Researcher: The binder covers a largely hydrophobic patch of helices and strands on a putative short-chain dehydrogenase.

The target is: MDVNVRGTQLVCSLAAKHMSPQCGGAMVVVTSIAGYNGQPRRSAYGTSKAAVAYLARCFATEWGHLGIRVNAIAPGYVLTPMARGIIESGATDAARIIGRTPLGRLAEPVEIARAAAFLLSSWSSYITGAELFVDGGWAAYGGSGEVNSF

The starting minibinder is: MSEEELEKEFYRLFKLLAKFLKLFLNNKIKDEYLEYDDDDDVEIYVVVYDDGSKLRFVFHDGNLVIFLN

The predicted pose of the binder on its target:
């Protein structure tokens, strides 16, 4: 917990140093759906990611006058090469993840990259202090059972 | 997942991000290099665009921060 939060504070402060001399910029901090949804046996990780999301809001308020925007992206389950290998090995249950994901699949890495690019670009010039969930609707679903059984 | 494996996945994300950010900036990538911050002991991956703006990527202690200025 402390390392994750402390590390984020360090990196964001470093980022601000580089931005100050140039008057403005945009920053994206990567959080997780685990920082929003409570998950068994992940309380330390989830607490740290929730804290990171809150830090992003604090930095947005502190640095807005410098023209610095700070936003967070909360990825859901992403189909990276490593995640694909873990799924193929049987180490995780993709069907359970998919069953609770409204879009019925894991995200592709490019889908996270596009969202980050938007938040770094001038197309999001009035967005700061926000957390964008890129999770196929995972965090939005609070029902019982599999979401795709309807 | 080890910190090294996580860093590799985030670096792949950074390369994709830099590519798609060209579309929003309507700019070409001019240069790529590593910076090192001696004060904080942190490596910073840098992409420079034709307009002089820089996309920076820092992965440190399991945290990823990306910034453009």
């Amino acid at each position: 917990m402390d390392v994750n939060v402390r590390g984020t504070q360090l990196v964001c402060s470093l980022a601000a140093k580089h931005m100050s001399p140039q008057c403005g910029g945009a920053m994206v901090v990567v959080t997780s759906i685990a920082g929003y949804n409570g998950q068994p046996r992940r309380s330390a990780y989830g607490t740290s990611k929730a804290a990171v999301a809150y830090l992003a809001r604090c930095f947005a308020t502190e640095w807005g006058h410098l023209g610095i925007r700070v936003n967070a992206i909360a990825p859901g389950y992403v189909l990276t090469p490593m995640a694909r290998g873990i799924i193929e090995s049987g180490a995780t249950d993709a069907a359970r993840i998919i069953g609770r994901t409204p879009l019925g699949r894991l995200a592709e890495p490019v889908e996270i990259a596009r969202a980050a690019a938007f938040l770094l670009s001038s197309w999001s010039s009035y967005i700061t202090g926000a957390e964008l969930f890129v999770d196929g609707g995972w965090a939005a679903y609070g029902g019982s059972g599999e979401v795709n059984s309807f | 997942m080890s910190e090294e494996e996580l860093e590799k996945e985030f670096y792949r994300l950074f390369k994709l991000l830099a590519k798609f950010l060209k579309l929003f900036l309507n700019n070409k990538i001019k240069d790529e290099y590593l910076e090192y911050d001696d004060d904080d002991d942190v490596e910073i991956y840098v992409v420079v665009y034709d307009d002089g703006s820089k996309l920076r990527f820092v992965f440190h202690d399991g945290n990823l921060v990306i910034f453009l200025n």

Modeller: All structures and changes in binding here are computed, not measured. The binder's helix lies along one target helix, while its fourth strand pairs with a target strand. Each variant is compared with the template, the best design so far.

Researcher: Does L17I+F20E improve or worsen binding?

Modeller: The prediction improves, making this the template. In the binder's helix, I17 keeps the target's A113 and A116 but loses A117 and L120. E20 still touches V110 and R114, adding a salt bridge to that arginine. The charge pairing plausibly helps, though neither change is tested alone.

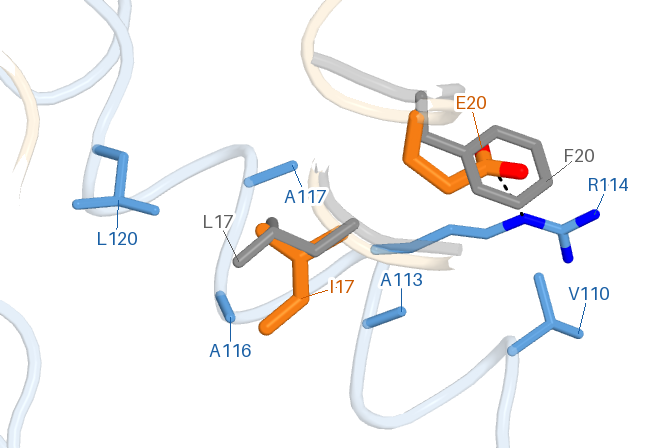
L17I+F20E near target A113, A116 and R114, with old side chains gray, new ones orange and target residues blue. Only one of the repeated predictions is pictured each time, with dashes for its possible hydrogen bonds; only those that persist from model to model count as bonds in the text.

Researcher: Weaker or stronger with E20M+L55Q?

Modeller: Predicted to be much weaker. Methionine reaches the target's A113 but cannot form the R114 salt bridge. In the binder's third strand, Q55 loses a faint contact with target L120. Either change could contribute.

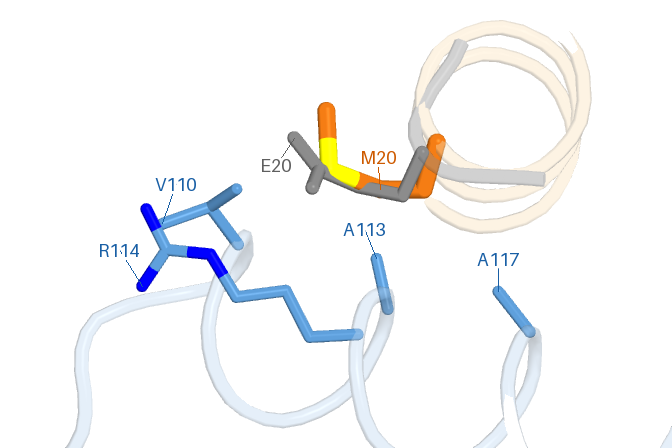
E20M beside target V110, A113 and R114.

Researcher: How would a binder carrying N27S fare?

Modeller: Likely better, and it becomes the template. Neither side chain at this loop position steadily touches the target, so the contacts leave the gain unexplained.

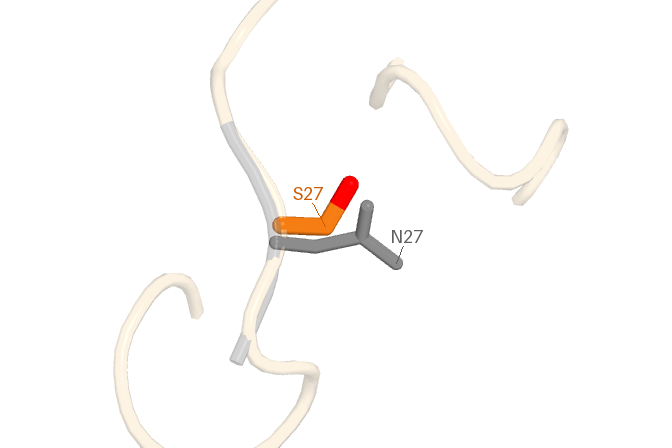
N27S, with no target residue close enough to draw.

Researcher: Does L34I+D40F strengthen binding?

Modeller: Yes, in the prediction, and both carry forward. The loop's D40 touched target L10 and paired with K17. F40 spreads over L10, S13 and L14, while binder D39 takes up a salt bridge to K17. Covering those leucines may explain the gain, though L34I, which lies off the interface in the first strand, could contribute.

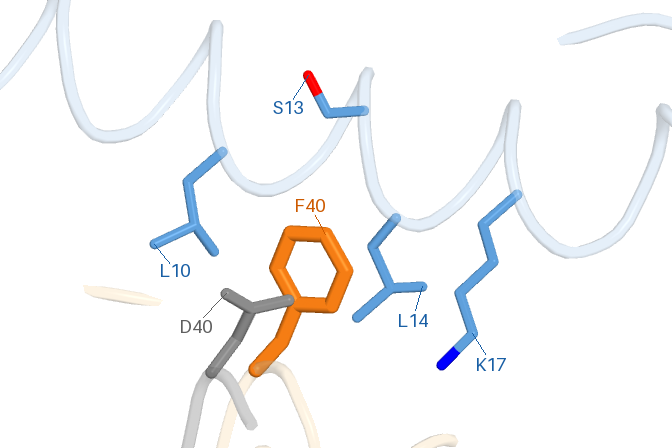
D40F beside target L10, S13, L14 and K17.

Researcher: Does F24N help or hurt?

Modeller: It hurts the prediction badly. Near the end of the binder's helix, F24 rests against target A117, F118, S121 and W123. Asparagine retains only S121, and its hydrogen bond there seems a poor exchange for hydrophobic coverage.

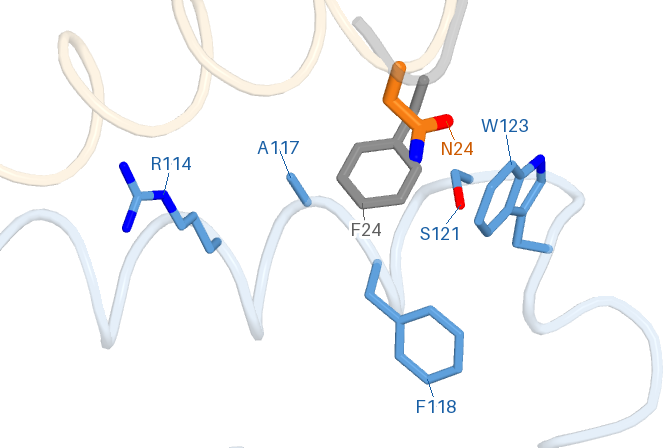
F24N near target A117, F118, S121 and W123.

Researcher: Stronger or weaker with L13K?

Modeller: Weaker, as modelled. The helix's L13 nestles against target I112 and A113, whereas lysine finds no steady partner. A charged tip probably suits that nonpolar spot poorly.

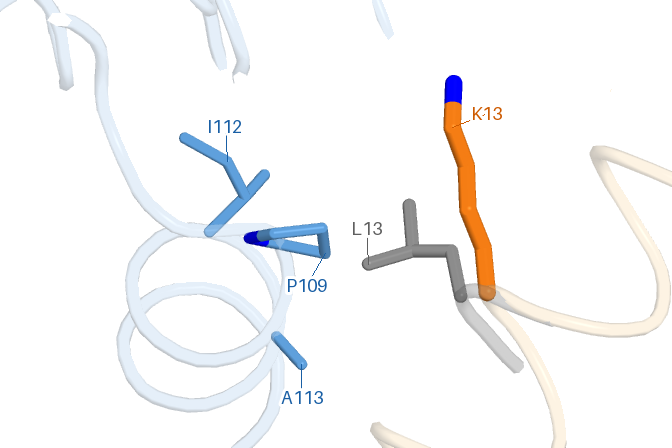
L13K near target P109, I112 and A113.

Researcher: How would E5I+E20N compare with the template?

Modeller: Likely worse. Early in the helix, I5 only grazes target M82, which E5 rested against. N20 loses V110 and replaces the R114 salt bridge with a hydrogen bond, which may be a weaker substitute.

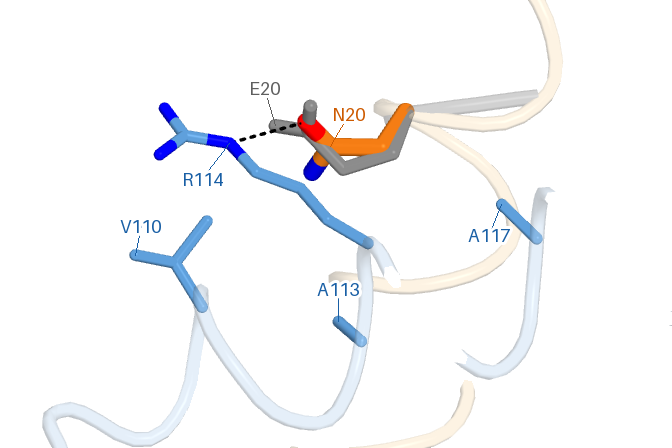
E20N near target V110 and R114.

Researcher: Does E20F+V65I tighten binding?

Modeller: No, predicted binding weakens. Restoring phenylalanine adds contact with target A113 but removes the salt bridge. In the fourth strand, I65 trades target A15 for C12, keeping V11, M27 and V29. Their separate effects are unknown.

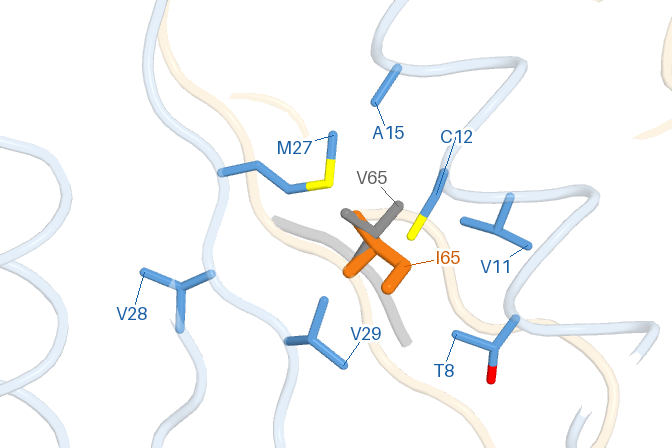
V65I among target V11, C12, A15, M27 and V29.

Researcher: Is E20R an improvement or a setback?

Modeller: A predicted setback. Arginine still touches target V110 and R114, but now puts like charges together. As a lone change, it is the clearest evidence that this position favors an acid.

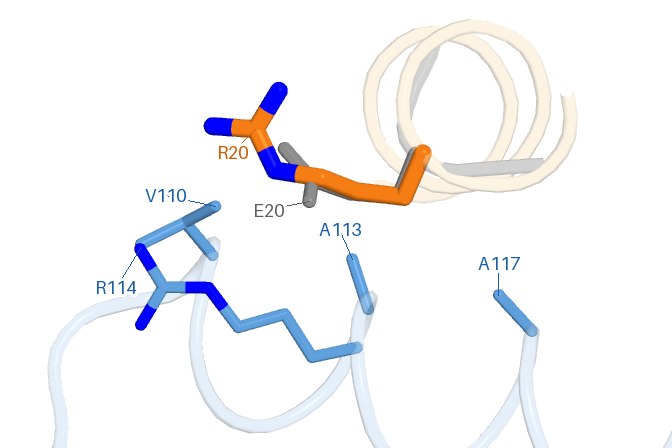
E20R beside target V110 and R114.

Researcher: Weaker or stronger with L13I+F24A?

Modeller: Computed to be weaker. I13 loses target I112 and only brushes P109 and A113, while little A24 scarcely reaches S121 and W123. Both remain nonpolar, so shape and reach probably matter too.

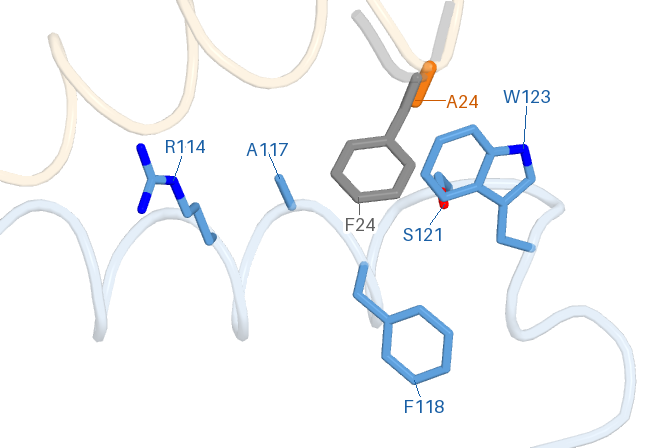
F24A near target F118, S121 and W123.

Researcher: How would E5I fare alone?

Modeller: Likely on par, so the template stays. Contact with target M82 fades at little apparent cost. That points to E20N as the liability in their earlier pairing.

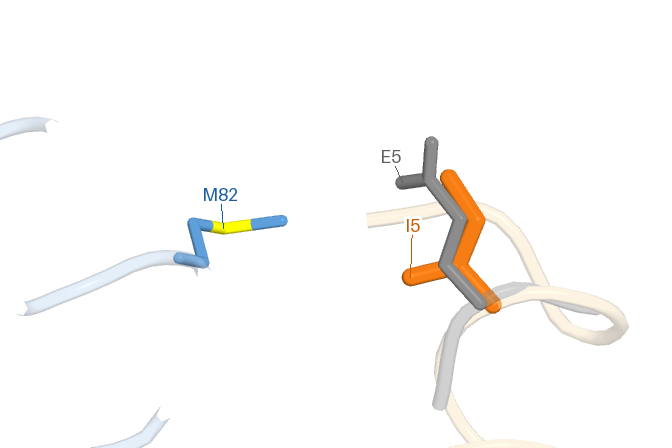
E5I beside target M82.

Researcher: Does E9A+F24M bring stronger binding?

Modeller: No, it is expected to weaken. In the helix, A9 gives up light contacts with target T80, P81 and M82. M24 keeps A117 and F118 but loses S121 and W123. Flexible methionine may fit less snugly, but it is not tested alone.

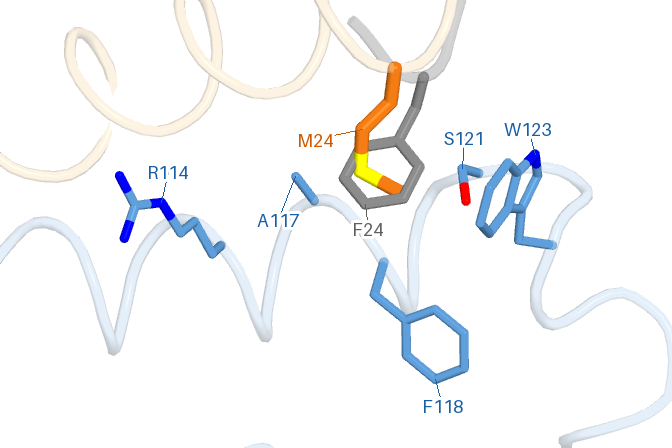
F24M near target A117, F118, S121 and W123.

Researcher: Does L13T+R56Y improve or worsen things?

Modeller: The prediction worsens. In the third strand, Y56 leans on target H18 more fully than arginine did, but T13 loses I112 and A113. That loss echoes the lysine variant, although tyrosine could share responsibility.

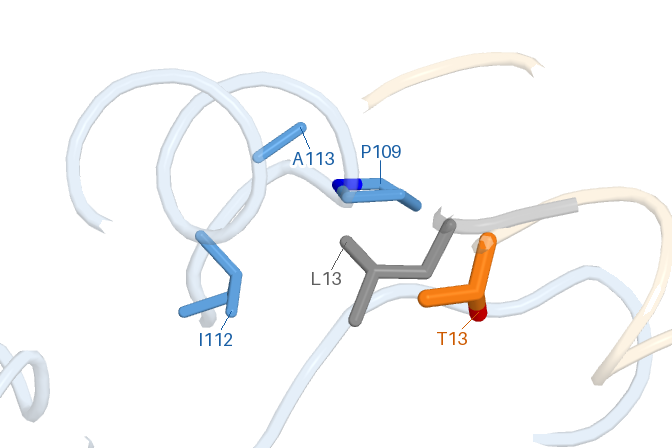
L13T near target P109, I112 and A113.

Researcher: Stronger or weaker with L16I?

Modeller: Neither, in the prediction, so leucine stays. This helix position shifts from target P109 to V110 and A113, apparently exchanging comparable nonpolar contacts.

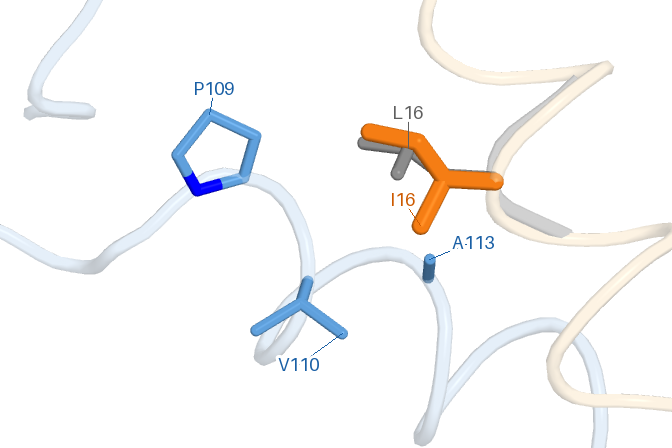
L16I beside target P109, V110 and A113.

Researcher: How would the binder do with L6E+F24L+I66W?

Modeller: Likely better, and this becomes the template. W66 preserves the fourth strand's backbone pairing with target V28 and adds side-chain packing against V28, V30 and A116. L24 keeps A117 and S121 but loses F118 and W123, while helix position 6 has no steady target contact either way. The tryptophan's added coverage is a plausible cause, but no change is isolated.

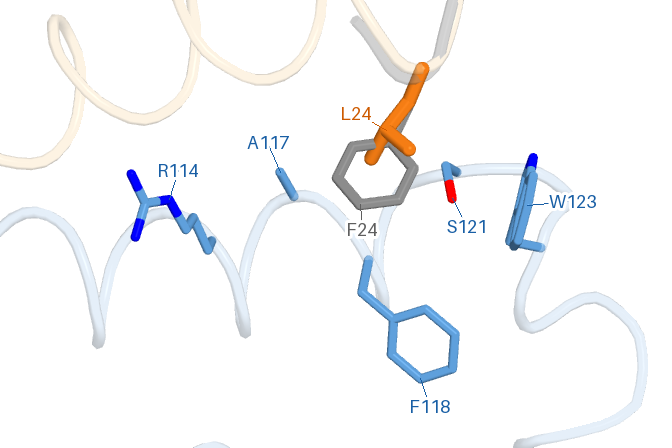
F24L near target A117, F118, S121 and W123.

Researcher: Does R56T+F67L strengthen binding?

Modeller: No, modelled binding weakens. T56 moves from target H18 to A15. In the fourth strand, L67 keeps A15, M19 and M27 but loses L14 and H18. Both smaller side chains withdraw from the histidine, which may account for the decline.

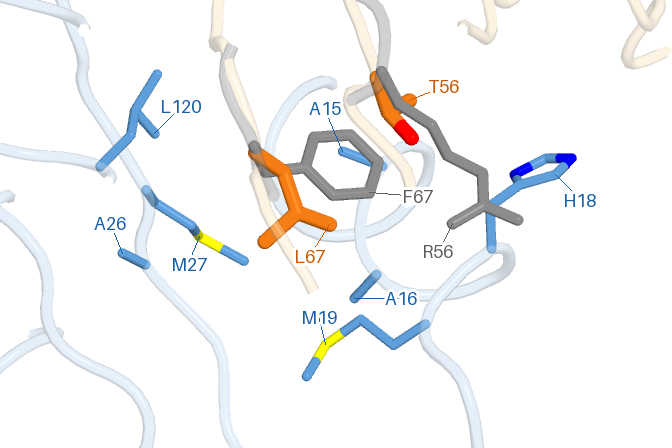
R56T+F67L near target A15, H18, M19 and M27.

Researcher: Which design comes out best overall?

Modeller: The one carrying L6E+L17I+F20E+F24L+N27S+L34I+D40F+I66W. It is predicted to bind far better than the start, with a confidently modelled interface.

Its sequence is: MSEEEEEKEFYRLFKLIAKELKLLLNSKIKDEYIEYDDDFDVEIYVVVYDDGSKLRFVFHDGNLVWFLN

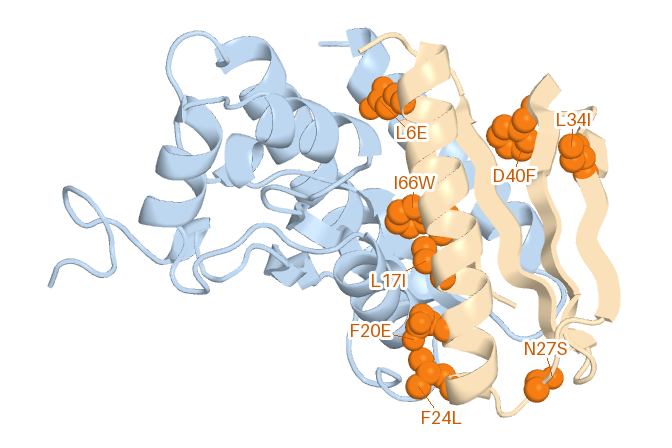
The final complex, with the target pale blue, the binder pale orange and side chains that differ from the start as orange spheres.

Researcher: What does this target want from a binder?

Modeller: The predictions favor broad hydrophobic coverage with a well-placed charge. Along the binder's helix, that means leucine at 13 against target I112, isoleucine at 17 over A113 and A116, glutamate at 20 facing R114, and a sizeable hydrophobe at 24 over A117. Phenylalanine serves there, as does leucine in a design that also has W66.

In the binder's sheet, the favored design pairs its backbone with target A26 and V28, packs V65 against V11 and M27, and spreads W66 over V28, V30 and A116. Binder F67 and R56 cover H18, while the loop's F40 covers L10 and L14, with acidic neighbors pairing with K17. Those preferences come from combined changes or retained residues, so they are less certain.

Binder positions 5 and 16 tolerate isoleucine. The predictions argue against polar or undersized side chains at 13 and 24, giving up the acid at 20, and shrinking 56 and 67 together.